The target was a recombinase family protein from Enterococcus faecalis, possibly a single domain of it, with the sequence: MSLYGYSRVNNKKYVKKLKNIGVKKIFIETSIDSENELKKLLSLVQPKDEILVPKINLFTKNIVDLSSIVSTLNVSGISVTFIDDNLTFKCTPNNK

The starting binder was a nanobody (VHH) of 119 residues: EVKLVESGGGLVQPGGSLRLSCAASGFTVSDYENGWYRQTPGKQRDLVADIDTDGNTNYGDSVKGRFTISRDNTKNTVYLQMNSLKPEDTAVYYCAREDIDEKGITFYWGQGTQVTVSS

Computed backbone of the complex, before any changes:
């Protein structure tokens, strides 16, 4: 049950917002076209983990993929929160 | 093994002072950014103060002017001096080592020490 932060861009304001939440690790992409850190994050998360992202557009450069990735995470027991958008996509409860 | 142990928490009256200590082992505190965070039940942890490898400090708005983060490299220890304590400062206080690189931040947390400010 770990809390992770993710941002597609290294913006000091958003990184500080994630630091203030006391997450286990913050993943930040090193290039505007890269998804290397997202792939690492998605490969390490476990059921009941949570991912925090400052804004929706900081999760993936391809917004068409957004709903697919979040749905896959939710089915796998992982919740995703977009902080500034005030949106949380909670995972499916175990016995529901 | 990286290890952080907080101490110095306790019960104090409003307006009082406390000094928290974070004894580190398995690494040298001056080689990393270190921070103090606090958490109340049902809320997320809030940054209180941090200190970078050059000794530059940063504070949360609610504690600026009242709290001071420092470190003693000979004791490998990070401190939080808390003055003019208020009831809203009541929380569990956590020390952290922050491994910062271009790909993000990894946090190593202590177990926390309780601070209670109450008349």
């Amino acid at each position: 049950m770990s809390l992770y932060g993710y941002s597609r861009v290294n913006n000091k304001k958003y990184v500080k917002k994630l630091k203030n939440i006391g997450v286990k690790k913050i993943f930040i992409e090193t290039s505007i076209d890269s998804e290397n850190e997202l792939k690492k994050l998605l490969s390490l998360v476990q059921p009941k983990d949570e991912i925090l992202v400052p804004k929706i557009n900081l999760f993936t450069k391809n917004i068409v993929d957004l709903s697919s990735i979040v749905s896959t995470l939710n089915v796998s027991g992982i919740s995703v929160t977009f902080i500034d958008d005030n949106l949380t996509f909670k995972c499916t409860p175990n016995n529901k | 093994e990286v290890k952080l142990v907080e101490s110095g928490g306790g019960l104090v009256q409003p307006g009082g002072s406390l000094r928290l200590s974070c004894a580190a082992s398995g690494f040298t505190v001056s080689d990393y950014e270190n921070g103090w965070y606090r958490q109340t039940p049902g809320k997320q942890r809030d940054l209180v103060a941090d200190i970078d490898t050059d000794g530059n400090t940063n504070y949360g708005d609610s504690v600026k002017g009242r709290f001071t983060i420092s470190r003693d490299n000979t004791k490998n220890t990070v401190y939080l001096q808390m003055n003019s304590l208020k009831p809203e400062d009541t929380a569990v206080y956590y020390c952290a080592r922050e491994d910062i690189d271009e790909k993000g931040i990894t946090f190593y947390w202590g177990q926390g020490t309780q601070v209670t400010v109450s008349s």

The site comprised a target strand, K25 to I28, with its flanking loops and a neighbouring helix bearing K19 and N20. Residues are numbered sequentially along each chain, not by an antibody scheme. The binder's CDR3 lay alongside the strand, where K103, I105 and F107 formed backbone hydrogen bonds with target I28, I26 and K24, respectively. Binder E33, D50 and E98 formed salt bridges with target K19, while framework residues Q44, R45 and W109 rested against the target loop at I21 and G22. Nothing was measured in the laboratory, and all structures and outcomes were computed.

The first mutant, D101G+G104A, altered CDR3, where D101 had no lasting contact with the target and G104 only grazed target I26 and I28. It gave a large gain in predicted affinity and became the working design. G101 still made no steady contact, and A104 merely brushed target K25 and I26. In the framework, however, binder Y37 now hydrogen-bonded to the backbone of target K19 and lay against G22, and binder L47 formed a backbone hydrogen bond with target N20. Binder K103 also ceased to sit near the like charge of target K40. Moving a flexible glycine may have let the loop seat the binder better, although neither edit could be credited alone.

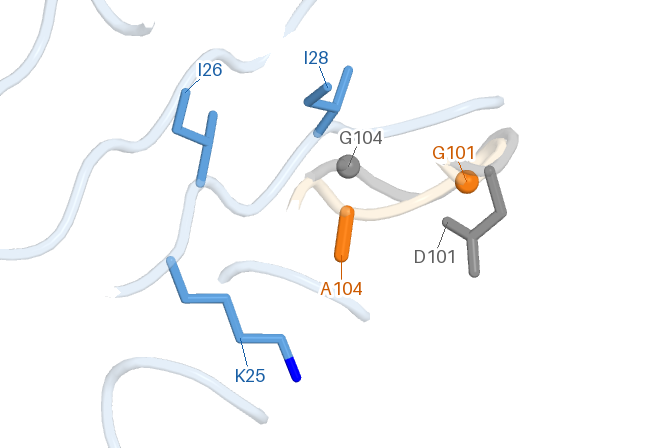
D101G+G104A near target K25, I26 and I28, with old side chains in gray, new ones in orange and target residues in blue. Throughout, dashed lines are the polar contacts of just the one model drawn; the text follows the consensus of the predictions, so the two can differ.

F107E replaced a CDR3 ring that lay against target K19, V23, K24 and I26. Were this edit adopted, the working design was predicted to remain by far the better binder. The mutant could not be placed reliably on the target. Despite the nearby lysines, this patch probably called for a nonpolar surface to cover the valine, the isoleucine and the lysines' hydrocarbon stems.

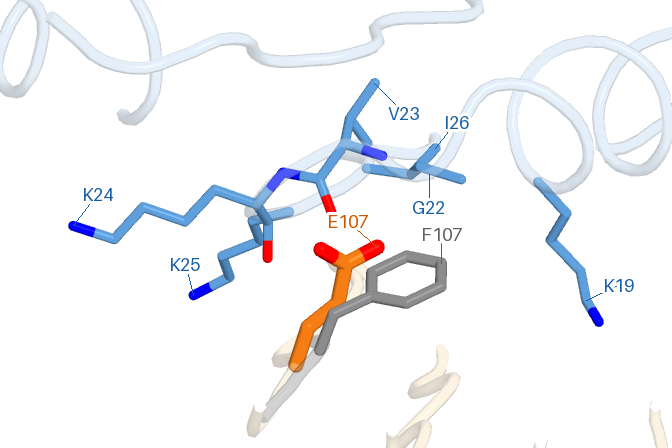
F107E, overlaid on the working design's pose, with target K19, V23, K24 and I26.

K103L changed the CDR3 residue that bonded to the backbone of target I28 and leaned on T30 and E37. The binder with this edit was a much weaker predicted hit than the working design. No dependable binding pose emerged. A branched, wholly nonpolar side chain may have been ill suited to the polar surroundings of T30 and E37.

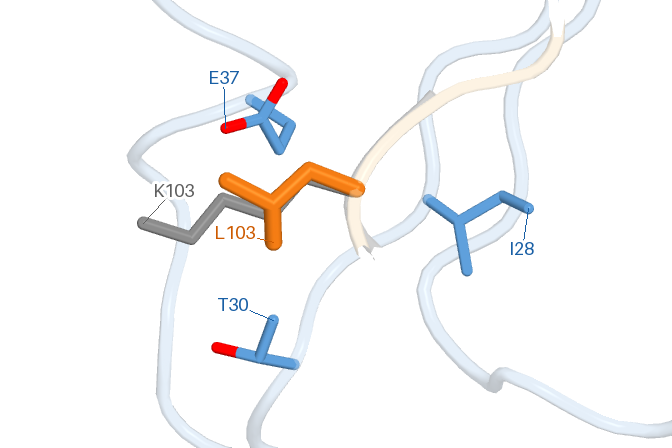
K103L beside target I28, T30 and E37.

I105N altered the middle of the paired CDR3 segment, where isoleucine both touched target I26 and bonded to its backbone. With the working design as the baseline, the edit sharply lowered predicted affinity. The complex was too uncertain for contacts to be assigned. Asparagine is similar in size but polar and less inclined to form strands, so both packing and backbone pairing may have suffered.

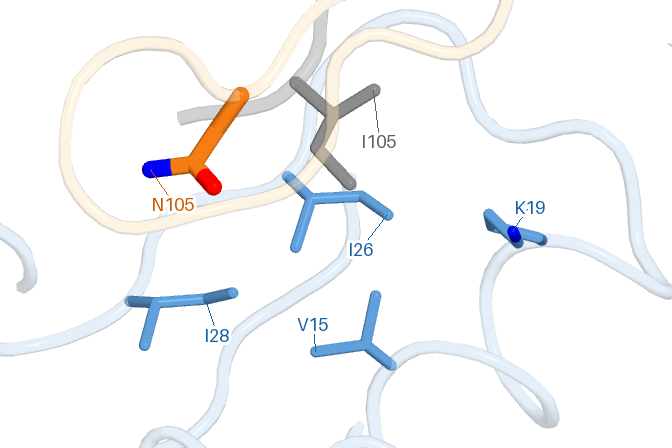
I105N among target V15, K19, I26 and I28.

I105R exchanged the same isoleucine, the partner of target I26, for a long, charged residue. The result was a large loss of predicted affinity, again without a trustworthy pose. Arginine would plausibly have given up close hydrophobic packing while bringing a positive charge near target K19.

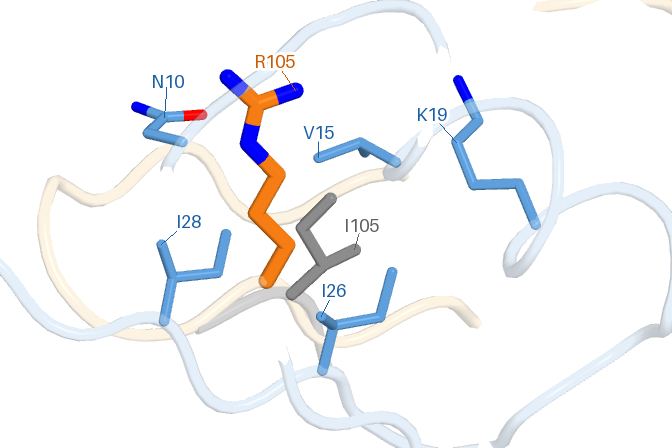
I105R with target N10, V15, K19, I26 and I28.

F107G removed the side chain that covered target K19, V23, K24 and I26. If it went ahead, the mutant was expected to bind far less well than the working design. Its position on the target was unresolved. Glycine can in principle make the same backbone hydrogen bond, which suggested that the ring was needed for packing or for keeping the backbone extended.

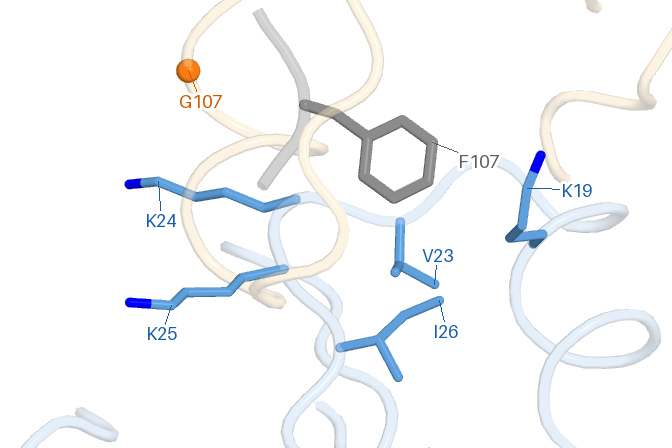
F107G, superimposed on the working design's pose, with target K19 and V23 to I26.

A104L enlarged a CDR3 residue that only skimmed target K25 and I26. The resulting binder was predicted to be a comparable hit to the working design, and alanine was retained. Leucine settled against target K25 and F27, binder T106 met K25, and binder R45 and W109 bonded to the backbones of target N20 and V23. The contacts gained earlier by binder Y37 and L47 disappeared, however, so gains and losses may have cancelled.

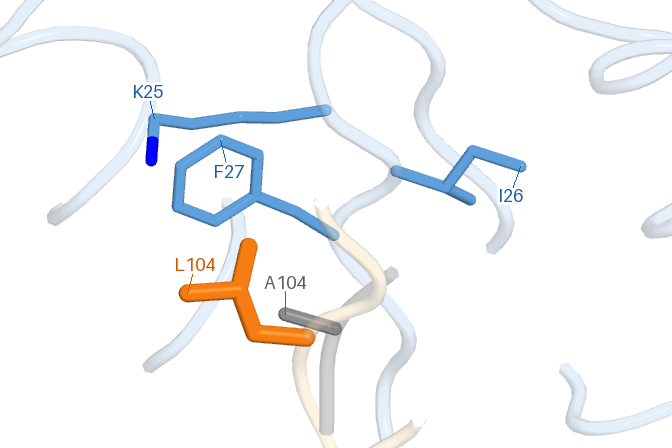
A104L next to target K25, I26 and F27.

E33D+E102D shortened E33 in CDR1, which formed a salt bridge with target K19, and E102 in CDR3, which rested on target T30. Relative to the working design, the pair greatly lowered predicted affinity. D33 had no steady contact, and D102 only grazed target I28 and T30. Binder W109 gained a bond to the backbone of target V23, but the contacts gained earlier by binder Y37 and L47 were lost, and binder K103 again approached target K40. Since charge was conserved, reach was the likely difficulty, though which edit mattered more remained unknown.

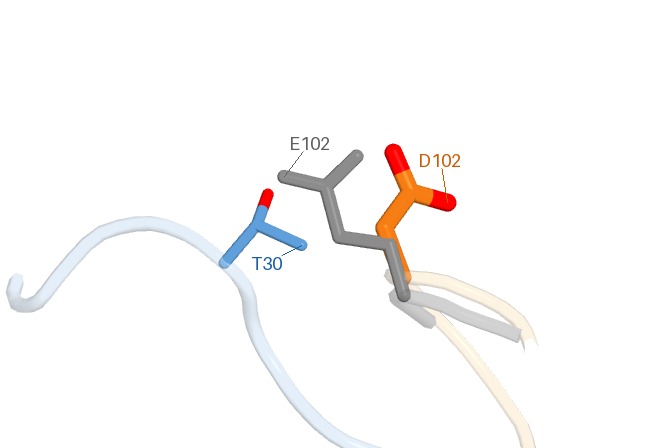
E102D beside target T30.

K103H+F107W changed both ends of the paired segment, where K103 met target I28, T30 and E37, and F107 covered K19, V23, K24 and I26. This mutant showed a large loss of predicted affinity and yielded no credible pose. Either new ring might have fitted poorly, and their effects could not be separated.

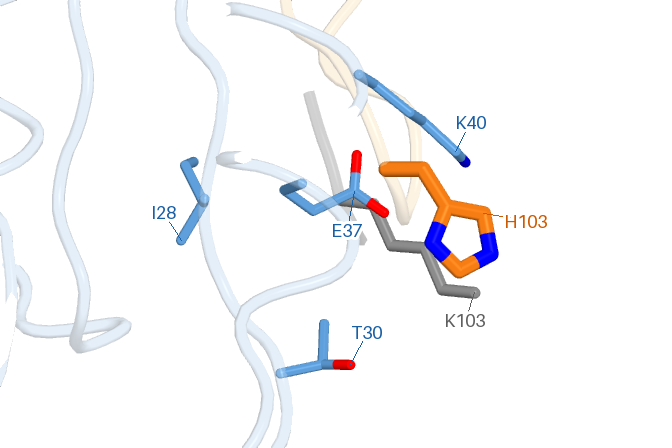
K103H, placed on the working design's pose, with target I28, T30, E37 and K40.

F107Y added a hydroxyl to the ring lying on target K19, V23, K24 and I26. With this edit, the working design was predicted to be outperformed, and the mutant took its place. Tyrosine kept the backbone bond to K24 and the packing against V23, K24 and I26, though not K19. Binder R45 now touched target G22 and bonded to its backbone, and binder W109 bonded to the backbone of target V23, while binder D50 lost its salt bridge to K19. Tyrosine probably preserved the aromatic fit while drawing the framework closer to the target loop.

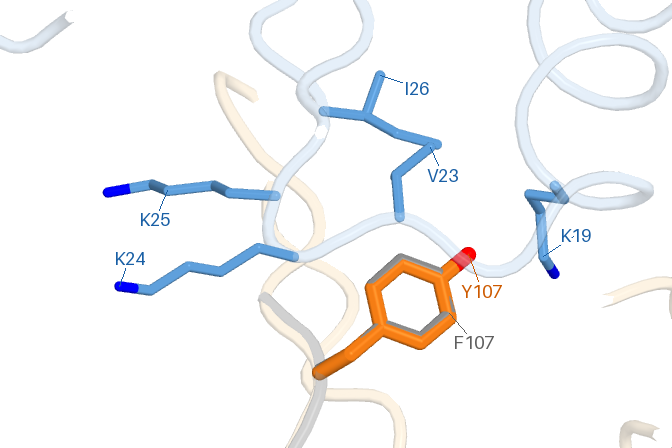
F107Y with target K19 and V23 to I26.

I105Y introduced a ring where isoleucine now nestled against target K19, I26 and I28. The binder carrying it was a far weaker predicted hit than the working design, and no reliable complex was obtained. Together with the asparagine and arginine mutants, this suggested a need for a side chain that was both compact and nonpolar.

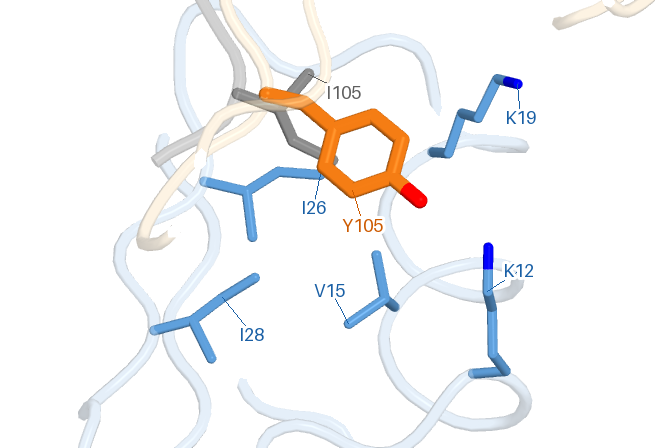
I105Y among target K12, V15, K19, I26 and I28.

N34K placed a positive charge at a CDR1 position with no persistent target contact. Against the working design, it kept predicted affinity at about baseline and was not carried forward. Lysine made no steady contact either, which probably explained the tolerance.

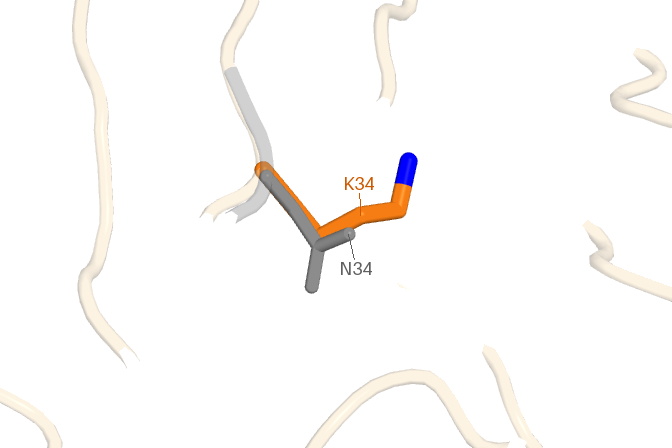
N34K, with no target residue close enough to be drawn.

K103T shortened the residue that paired with target I28 and rested on T30 and E37. Predicted affinity was roughly at parity, and the working design kept its lysine. Threonine preserved all these contacts, so a positive charge appeared unnecessary here. Its polarity and preference for strands might explain the contrast with leucine, although leucine had been tried before F107Y was adopted.

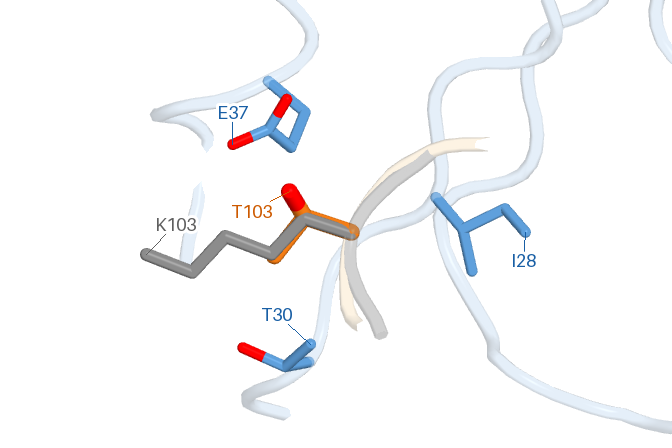
K103T beside target I28, T30 and E37.

E98L replaced a CDR3 glutamate that formed a salt bridge with target K19. If adopted, it was expected to outperform the working design, and it was carried forward. Leucine only brushed K19, and binder R45 no longer packed against target G22, so the contacts did not explain the gain. Possibly the glutamate had cost more to strip of water than its salt bridge repaid, given that binder E33 already paired with K19.

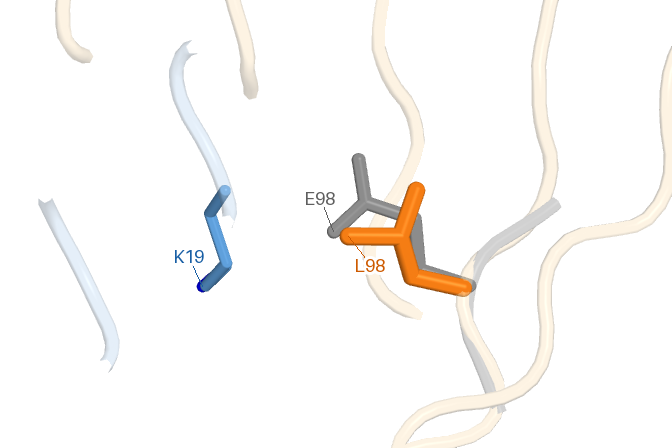
E98L near target K19.

L98M substituted a more flexible nonpolar side chain for the leucine that lightly touched target K19. This binder was a comparable predicted hit, and leucine stayed in the working design. Methionine made the same glancing contact, suggesting that exact shape mattered little at this position.

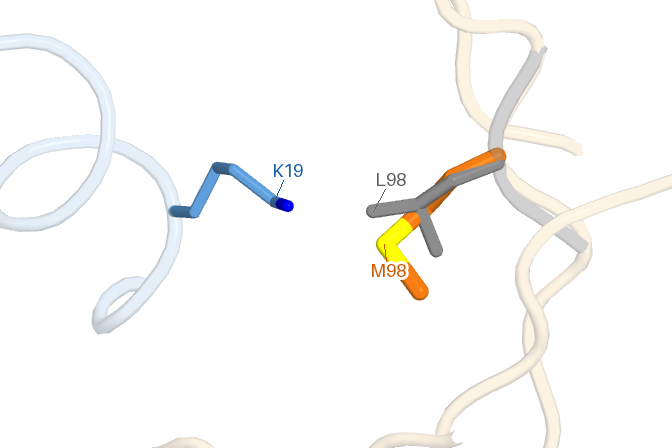
L98M near target K19.

N58P altered a CDR2 residue that just reached target K16. Taking the working design as the baseline, predicted affinity was essentially unchanged, and the edit was not kept. Proline had no steady target contact, so the original one had probably contributed little.

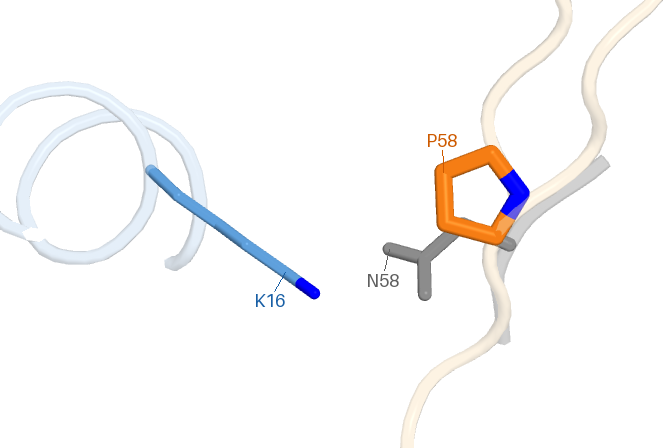
N58P near target K16.

The best design overall carried E98L+D101G+G104A+F107Y. It had a confidently modelled interface and was predicted to bind far better than the starting nanobody. Its sequence was: EVKLVESGGGLVQPGGSLRLSCAASGFTVSDYENGWYRQTPGKQRDLVADIDTDGNTNYGDSVKGRFTISRDNTKNTVYLQMNSLKPEDTAVYYCARLDIGEKAITYYWGQGTQVTVSS

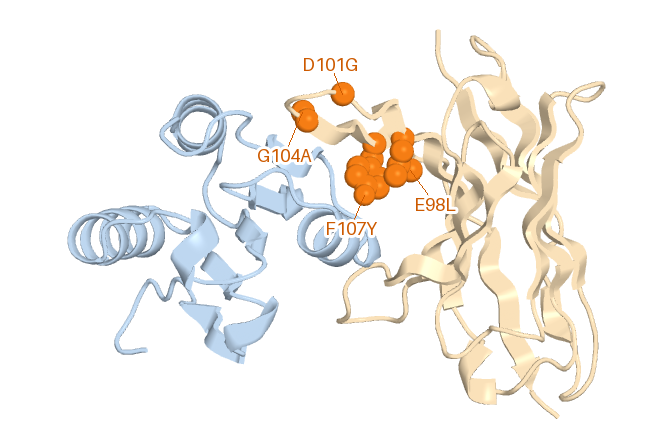
The whole final complex, with the target in pale blue, the binder in pale orange and side chains that differ from the start as orange spheres.

Taken together, the predictions favored a binder whose CDR3 paired, backbone to backbone, with target K24, I26 and I28. At binder position 107 they favored tyrosine over phenylalanine, at 105 the compact, hydrophobic isoleucine, and at 103 a polar residue, either lysine or threonine. The combination of G101 and A104 supported this arrangement, while framework residues Y37, Q44, R45, L47 and W109 extended the interface across target K19 to V23. Target K19 retained an acidic partner in binder E33, whereas position 98 was better filled by leucine or methionine than by glutamate. The predictions argued against removing the ring at 107, placing polar or bulky residues at 105 or leucine at 103, and the combinations E33D+E102D and K103H+F107W. Above all, they favored preserving the strand pairing and its hydrophobic packing over keeping every salt bridge.